Designing a nanobody against a putative pterin-4-alpha-carbinolamine dehydratase

How can a binder cover hydrophobic side chains that lie among charged ones? Burying the former releases water, but burying a charge without a partner is costly. This is the problem posed by a mostly helical site on a putative pterin-4-alpha-carbinolamine dehydratase from Gammaproteobacteria. None of these binders has been made or assayed, so all structures and outcomes are predictions.

Target sequence: MCNRMDQQEIEKQLQVLNSKINNKWLLSNDRIKKEFKFRDFNEALNFMVRVGRHAEDLDHHPDWCNVYDIVSIELTTHSAKGITELDLSLASRIEEESILARP

Starting nanobody: QVQLVESGGGLVQAGGSLRLSCAASGYTDDFYFMGWFRQAPGKEREGVAAMTSIGDRTLYADSVKGRFTISRDKGKNTVYLQMDSLKPEDTATYYCAAEGPKSEDPYSRQWGQGTQVTVSS

Computed backbone of the complex, before any changes:
């Protein structure tokens, strides 16, 4: 079981991730959160399928929803009641998948 | 300031191979990714392959996985797309793209001029 990160460590690792992307992940209520916008519903759905494969590989799944061309993603580790390195690992893979999904 | 220049496109028979090159001028070590996108006539542009610094990974669209290979020259600002087992549906203009650490501009993706790939049946 991954250990809950303290606030200072979360902010440090999140800053590293955010320094590599234009639209940043936000830390709020023991969650990291980001919205992704696509050209249409099919692209949003394809993105979610590709992210889902990574979630299965990590055995760690997002709290997310899709409304038409928007996918809203929140990451947290429920068993740790906070953010763990698994959340940041999944966020990195989500960002990689978004590269090809937003032509 | 940053320029991306594609080369290597052409006409090839189905089942054949082509290798595309993208040379970048400027500060490419700061890019989050360099990669390839394509657009066929009458279709929207789609992602093909990318190399990313976010996780030191290569990424491929499902339609090209196993047939296309992206690579980069060691110590150079050049990426390649090796395209094998080409199909008529791979016919498109192929664009090199890169996106850097300019966090203030959400449209900071840089694009090359494109190179035509035509696969005849």
């Amino acid at each position: 079981m991954c250990n809950r990160m303290d606030q200072q460590e979360i902010e440090k690792q999140l800053q590293v991730l955010n320094s590599k992307i234009n639209n940043k992940w936000l830390l709020s209520n023991d969650r990291i959160k980001k919205e992704f916008k696509f050209r249409d519903f099919n692209e949003a759905l394809n993105f979610m399928v590709r992210v889902g494969r990574h979630a299965e590989d990590l055995d760690h799944h997002p709290d997310w929803c899709n409304v038409y061309d928007i996918v809203s993603i929140e990451l947290t580790t429920h068993s740790a009641k906070g953010i763990t390195e698994l959340d940041l690992s999944l966020a990195s893979r989500i960002e990689e998948e978004s590269i090809l999904a937003r032509p | 300031q940053v320029q991306l220049v594609e080369s290597g496109g052409g006409l090839v028979q189905a089942g054949g191979s082509l290798r595309l090159s993208c040379a970048a001028s400027g500060y490419t070590d700061d890019f989050y990714f360099m990669g390839w996108f394509r657009q066929a006539p009458g279709k929207e542009r789609e992602g093909v392959a990318a190399m990313t610094s976010i996780g030191d990974r290569t990424l491929y669209a499902d339609s090209v996985k196993g047939r296309f290979t992206i690579s980069r020259d060691k110590g150079k600002n050049t990426v390649y797309l090796q395209m094998d087992s080409l199909k008529p549906e791979d016919t498109a203009t192929y664009y090199c793209a890169a996106e850097g650490p300019k966090s203030e501009d959400p449209y900071s993706r840089q694009w090359g001029q494109g190179t035509q790939v035509t696969v005849s049946s």

Numbering is sequential along each chain, not by an antibody scheme. At the start, the nanobody's binding loops (CDRs) put Tyr32 against target Lys20 and Ile21, Phe33 against target Ile99, and Thr52, Ile54, Arg57 and Leu59 around target Glu96. In the framework, Glu44 and Asp62 pair with target arginines, while Phe37, Arg45 and Trp111 meet target Pro103. Each design is made from the running best and compared with it.

1. What does Lys102Arg in CDR3 do? Result: The calculation is essentially indifferent. Both side chains are positive and neither makes lasting contact with the target, so the starting nanobody remains the running best.

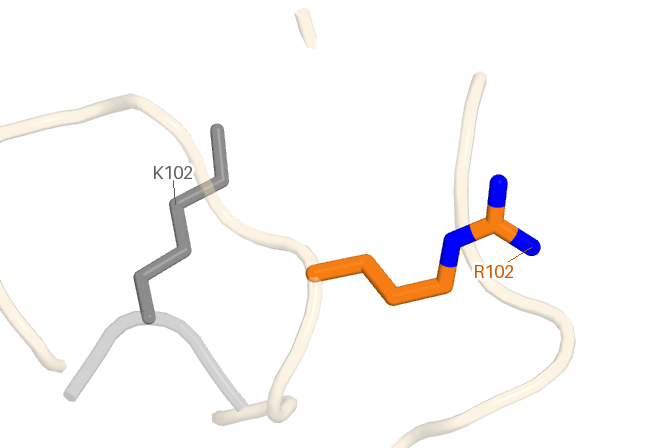
Lys102Arg, with the old binder overlaid on the new pose, the old side chain gray and the new orange; target residues, blue in other close-ups, are too distant to appear. Dashes in these pictures mark polar contacts in a single prediction; the discussion ignores those that don't recur across predictions.

2. How does Thr52Phe in CDR2 fare? Result: The modelled interface improves. Threonine lies against target Glu96, whereas phenylalanine also reaches target Ile99, plausibly burying more nonpolar surface. The nanobody shifts, bringing its Tyr32 onto target Ile99 and its Tyr107 onto target Lys20, though its Glu99 loses a hydrogen bond to target Asn22. Phe52 is carried forward.

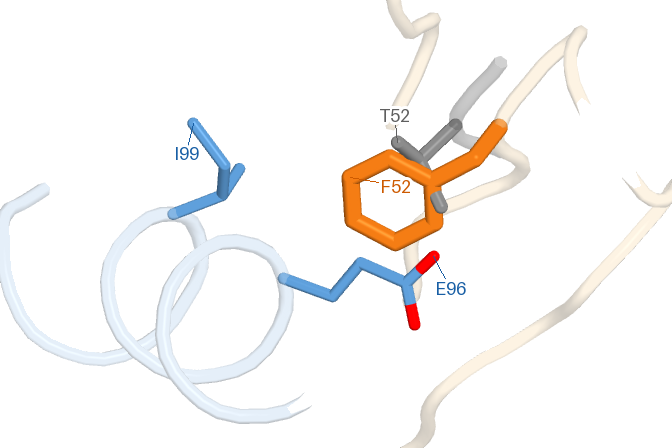
Thr52Phe with target Glu96 and Ile99.

3. What happens when Glu99Met, Gly100Val, Lys102Arg and Ser108Ala are combined in CDR3? Result: The design is predicted to bind better. Binder Glu99 grazes target Ile99, its replacement grazes target Lys20, and the other positions have no lasting contact before or after. Binder Arg109 gains a hydrogen bond to the backbone of target Ile99, so the benefit may be indirect. No single substitution can be credited, and all four join the running best.

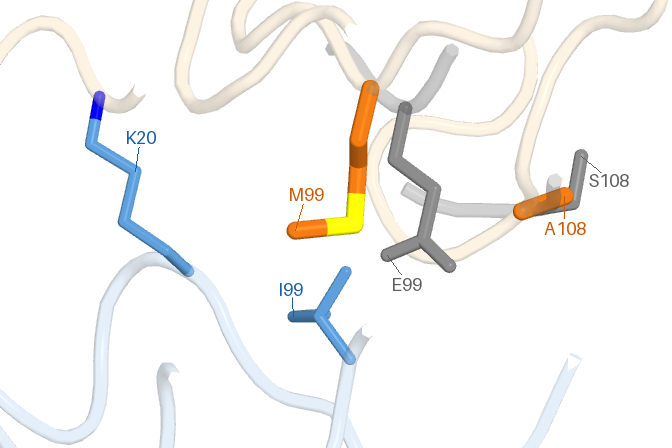
Glu99Met and Ser108Ala with target Lys20 and Ile99.

4. What is the effect of Leu59Tyr in CDR2? Result: It is strongly disfavored by the calculation. Leucine rests against target Glu96 and Glu97, but tyrosine meets target Leu100 instead. The nanobody moves, and its Glu44 and Arg45 lose their salt bridge and backbone hydrogen bond to target Arg39. The ring seems a poor fit for the space leucine occupies.

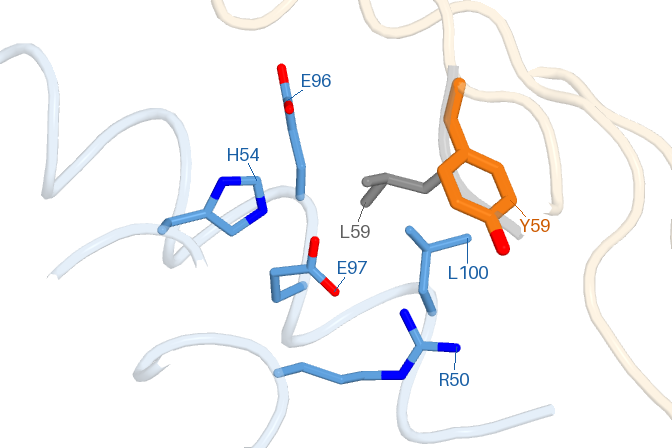
Leu59Tyr with target Arg50, His54, Glu96, Glu97 and Leu100.

5. How does a smaller ring, Leu59His, compare? Result: The modelled interface deteriorates sharply. Histidine also leaves target Glu96 and Glu97 for Leu100 as the nanobody shifts, and binder Arg45 loses its hold on target Arg39 and Pro103. Tyrosine's bulk is therefore unlikely to be the whole explanation, and Leu59 stays.

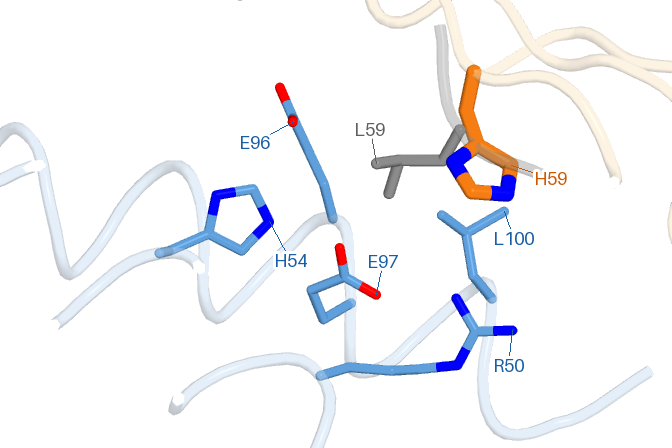
Leu59His with target Arg50, His54, Glu96, Glu97 and Leu100.

6. What does Phe52Val do in CDR2? Result: It is computed to be unfavorable. Phenylalanine covers target Glu96 and Ile99, which valine only brushes, and binder Tyr60 loses its backbone hydrogen bond to target Arg50. Hydrophobicity without reach appears insufficient here, so Phe52 is retained.

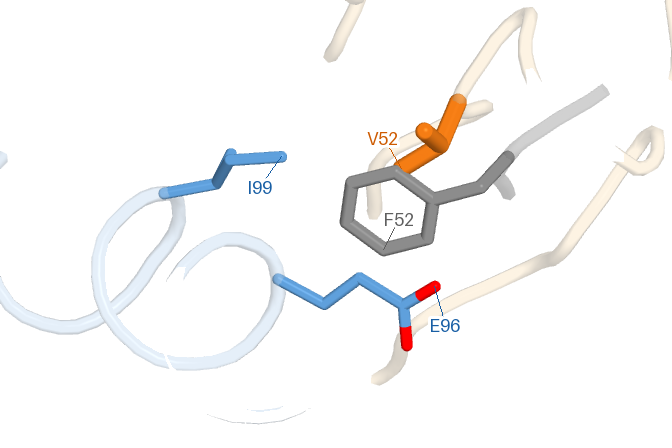
Phe52Val with target Glu96 and Ile99.

7. How does Tyr32His in CDR1 fare? Result: This design is predicted to bind much worse. Both rings lie against target Lys20, so the contacts do not explain the loss. Histidine's smaller, more polar ring may replace tyrosine poorly, and Tyr32 stays.

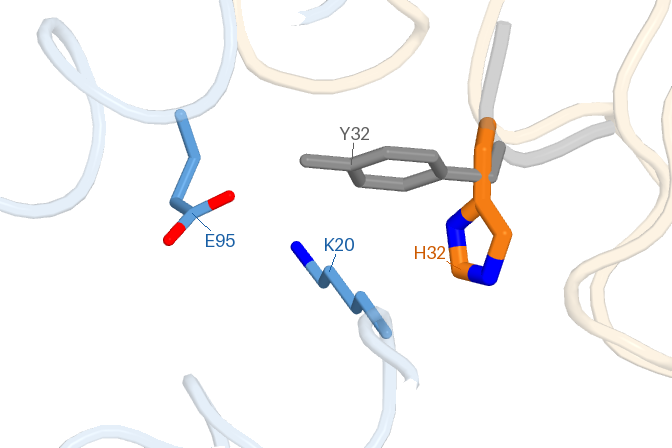
Tyr32His with target Lys20 and Glu95.

8. What comes of Ala50Ile in CDR2? Result: Predicted binding is about the same. Alanine skims target Leu100, while the larger isoleucine settles against target Ile99. CDR3 gains contact with target Lys20, but binder Glu44 and Arg45 let go of target Arg39. These changes may cancel, and the substitution is not kept.

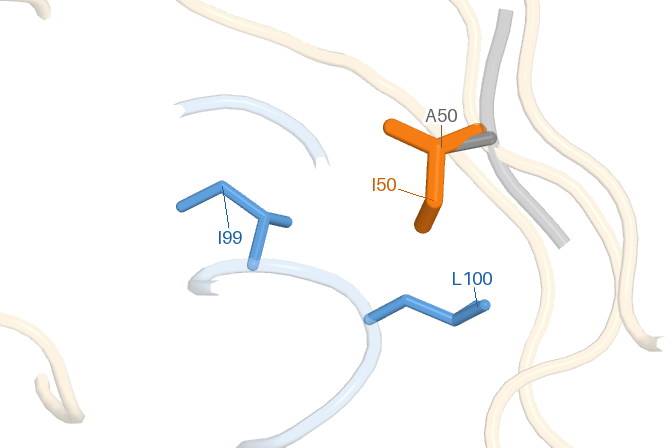
Ala50Ile with target Ile99 and Leu100.

9. What happens when Tyr32Phe removes a hydroxyl from CDR1? Result: The calculation disfavors it. Tyrosine here touches target Lys20, whereas phenylalanine adds target Ile21, Glu95, Glu96 and Ile99. However, binder Tyr107 comes away from target Lys20 and Ile21, and binder Arg45 from target Pro103. Wider local contact apparently fails to repay the losses elsewhere, and Tyr32 remains.

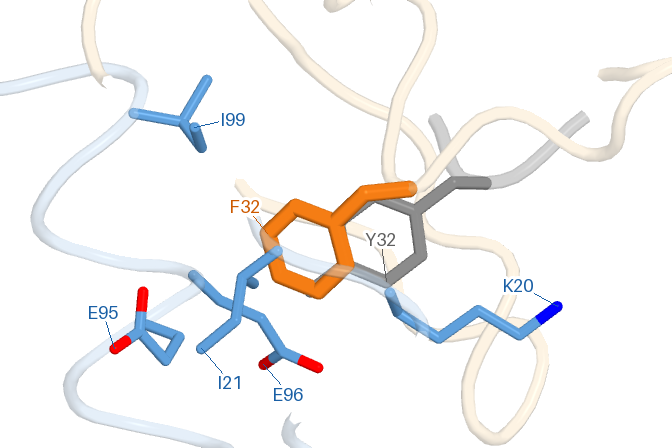
Tyr32Phe with target Lys20, Ile21, Glu95, Glu96 and Ile99.

10. What does Phe52Thr, restoring the starting CDR2 residue, do? Result: The modelled interface deteriorates greatly. Threonine keeps contact with target Ile99 but not Glu96. Binder Leu59 also loses target Glu97, and binder Tyr107 loses target Lys20 and Ile21. This suggests that Phe52, which stays, supports contacts beyond its own.

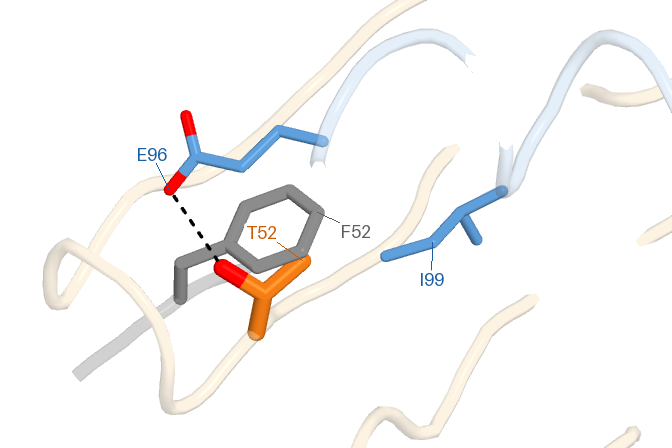
Phe52Thr with target Glu96 and Ile99.

11. How does Leu59Phe, a nonpolar ring in CDR2, compare? Result: It is computed to be highly unfavorable. Phenylalanine exchanges target Glu96 and Glu97 for Leu100, the nanobody moves, and the framework's links to target Arg39 break. Since polar and nonpolar rings fare alike, shape is a likelier cause than polarity. Leucine is retained.

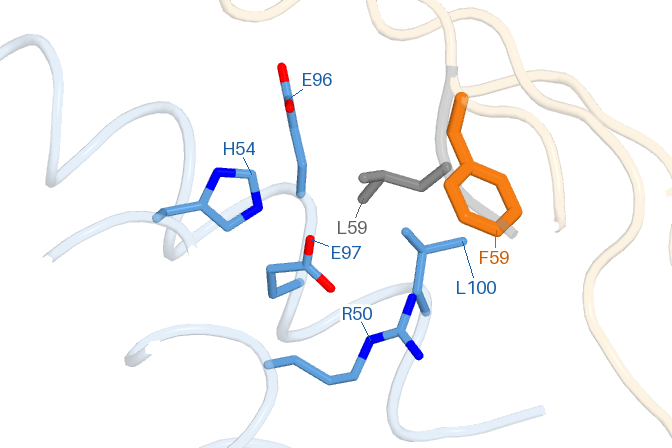
Leu59Phe with target Arg50, His54, Glu96, Glu97 and Leu100.

12. What is the effect of Pro106Leu in CDR3? Result: It is favored by the calculation. Proline has no lasting contact, and leucine only brushes target Asn22. Backbone hydrogen bonds form from binder Asp30 to target Lys20 and from binder Tyr107 to target Asn22, although Tyr107 gives up packing against target Ile21 and Asn22 and a hydrogen bond to target Lys24. Removing proline's backbone constraint may let the loop settle differently. Leu106 joins the running best.

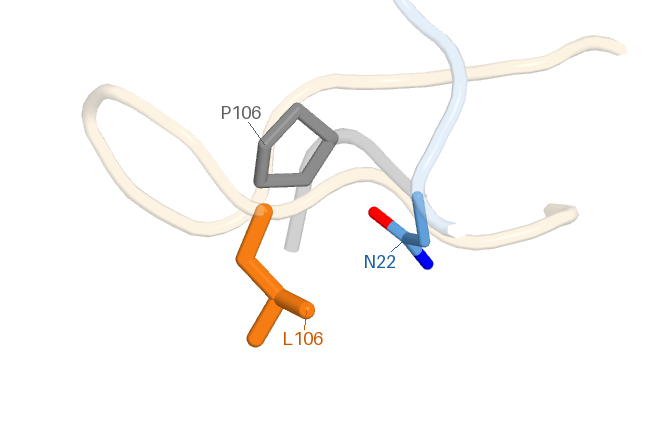
Pro106Leu with target Asn22, the old binder overlaid on the new pose.

13. How does Phe52Trp in CDR2 fare? Result: The nanobody is predicted to bind worse. Tryptophan meets target Glu96 and Ile99 just as phenylalanine does, while binder Asp30 loses its backbone hydrogen bond to target Lys20. The extra bulk finds no new partner and may disturb the fit, so Phe52 stays.

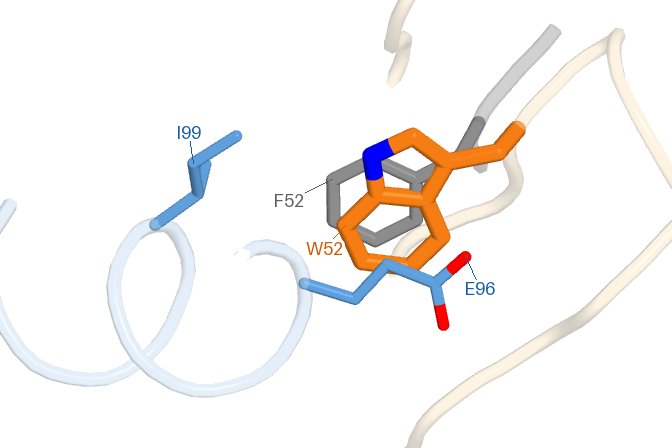
Phe52Trp with target Glu96 and Ile99.

14. What does Arg109Lys in CDR3 do? Result: The modelled interface holds about level. Lysine preserves the hydrogen bonds to the backbone of target Ile99 and Arg102, and leans on target Ile99 instead of Pro103. Either positively charged donor seems adequate, and the running best keeps arginine.

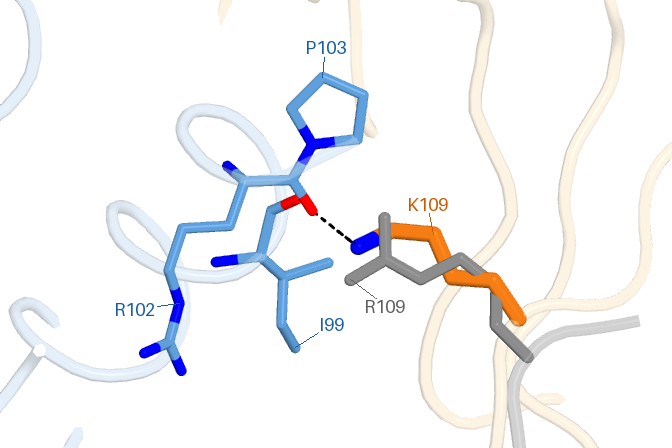
Arg109Lys with target Ile99, Arg102 and Pro103.

15. What comes of Arg57Trp in CDR2? Result: The substitution is computed to be unfavorable. Arginine forms a salt bridge with target Glu96 and a hydrogen bond to target Ser92, despite the nearby positive charge of target Arg93. Tryptophan lies against target Arg93 and Glu96 but makes neither polar link. Those links appear to outweigh any relief from repulsion, and Arg57 remains.

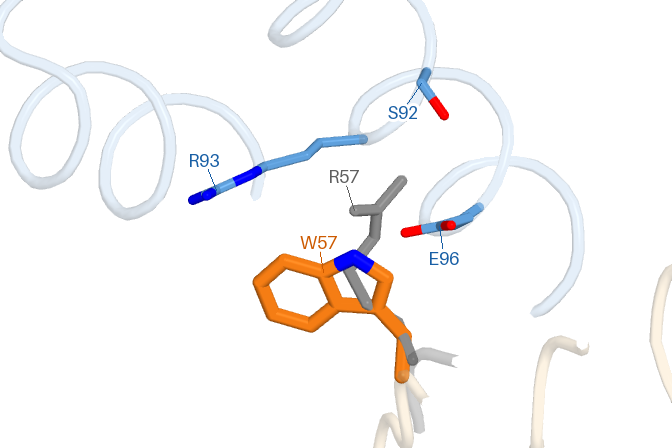
Arg57Trp with target Ser92, Arg93 and Glu96.

16. What is the effect of Tyr107Gly in CDR3? Result: The modelled interface deteriorates. Tyrosine rests against target Lys20 and makes a backbone hydrogen bond to target Asn22, whereas glycine only skims target Ile21 and Asn22. Binder Leu106 picks up target Ser19 and Lys20, apparently without making up for the missing ring. Tyr107 is kept.

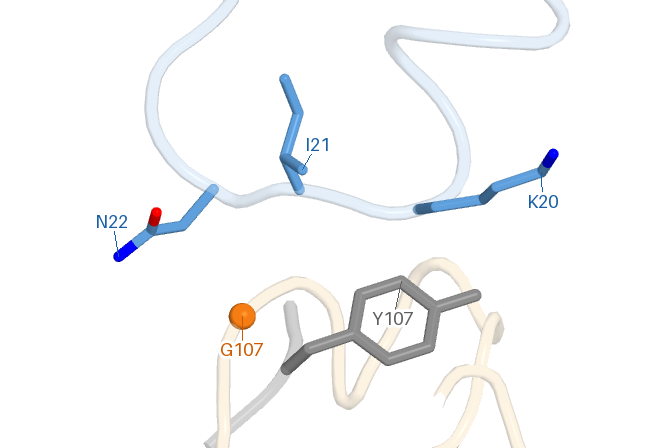
Tyr107Gly with target Lys20, Ile21 and Asn22.

17. How do Tyr32Asn and Phe33Met in CDR1 fare with Asp105Gly and Tyr107Arg in CDR3? Result: The calculation strongly disfavors the combination. Binder Tyr32 now covers target Lys20, Ile21 and Ile99, but asparagine merely grazes Lys20 and Ile99. Binder Met33 keeps contact with target Ile99, while Gly105 loses a faint touch on target Asn22. Binder Arg107 retains tyrosine's contacts and adds a hydrogen bond to the backbone of target Ser19. Lost packing at position 32 may contribute, but its share cannot be isolated, and none of the four is kept.

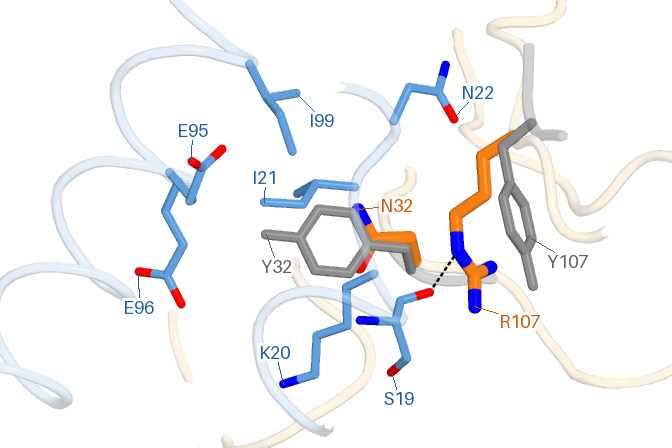
Tyr107Arg and Tyr32Asn with target residues including Ser19, Lys20, Ile21, Asn22 and Ile99.

18. What does Leu59His do with Leu106 now present? Result: It is predicted to bind far worse. This time histidine stays against target Glu96 and Glu97, as leucine does, and hydrogen bonds to both, while binder Arg109 loses contact with target Pro103. The contacts do not readily explain so large a loss, although stripping water from polar groups can cost more than new bonds repay. Leu59 stays.

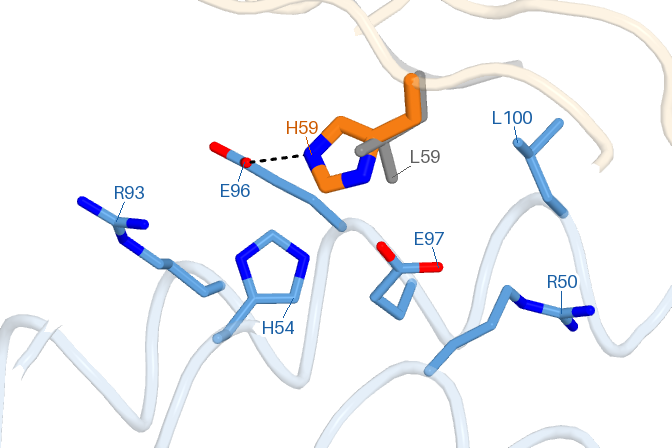
Leu59His with target Arg50, His54, Arg93, Glu96, Glu97 and Leu100.

19. What happens when Tyr32Arg and Phe33Gly in CDR1 accompany Phe52Leu and Arg57Tyr in CDR2? Result: The set is computed to be very unfavorable. The variant cannot be placed reliably on the target, so its contacts are unknown. It removes the rings around target Ile99 and the charge paired with target Glu96, which may explain the outcome, but no one substitution can be blamed. The running best is unchanged.

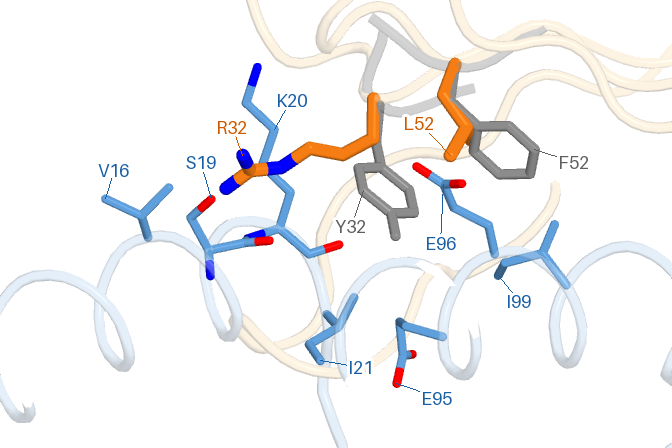
Tyr32Arg and Phe52Leu, the variant overlaid on the earlier design's pose, with target residues including Lys20, Ile21, Glu96 and Ile99.

The best overall is design 12, which carries Thr52Phe, Glu99Met, Gly100Val, Lys102Arg, Pro106Leu and Ser108Ala. It is predicted to bind far better than the starting nanobody, and its interface is modelled with confidence.

Final sequence: QVQLVESGGGLVQAGGSLRLSCAASGYTDDFYFMGWFRQAPGKEREGVAAMFSIGDRTLYADSVKGRFTISRDKGKNTVYLQMDSLKPEDTATYYCAAMVPRSEDLYARQWGQGTQVTVSS

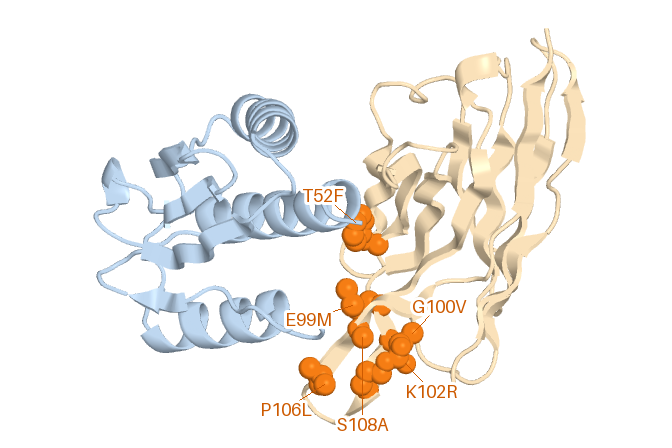
The final complex, with the target pale blue, the nanobody pale orange and the side chains that differ from the start as orange spheres.

The predictions favor a binder that covers target Glu96 and Ile99 with side chains of well-matched size. At binder position 52 that means phenylalanine, since threonine and valine seem too small and tryptophan too large. Position 59 prefers leucine to every ring tried, and position 57 prefers arginine, paired with target Glu96, to tryptophan. Position 32 favors tyrosine over histidine or phenylalanine, spanning target Lys20, Ile21 and Ile99 next to binder Phe33.

In CDR3, the predictions favor leucine over proline at 106, tyrosine over glycine at 107, and Met99, Val100, Arg102 and Ala108 as a group. Either arginine or lysine at 109 can bond to the target backbone. The framework completes the modelled interface, pairing Glu44 with target Arg39 and Asp62 with target Arg50 and Arg53, and setting Phe37, Arg45 and Trp111 against target Pro103. The calculations argue against rings at 59, against replacing several contacting aromatics at once, and against judging a substitution by its own new contacts without checking what the rest of the interface loses.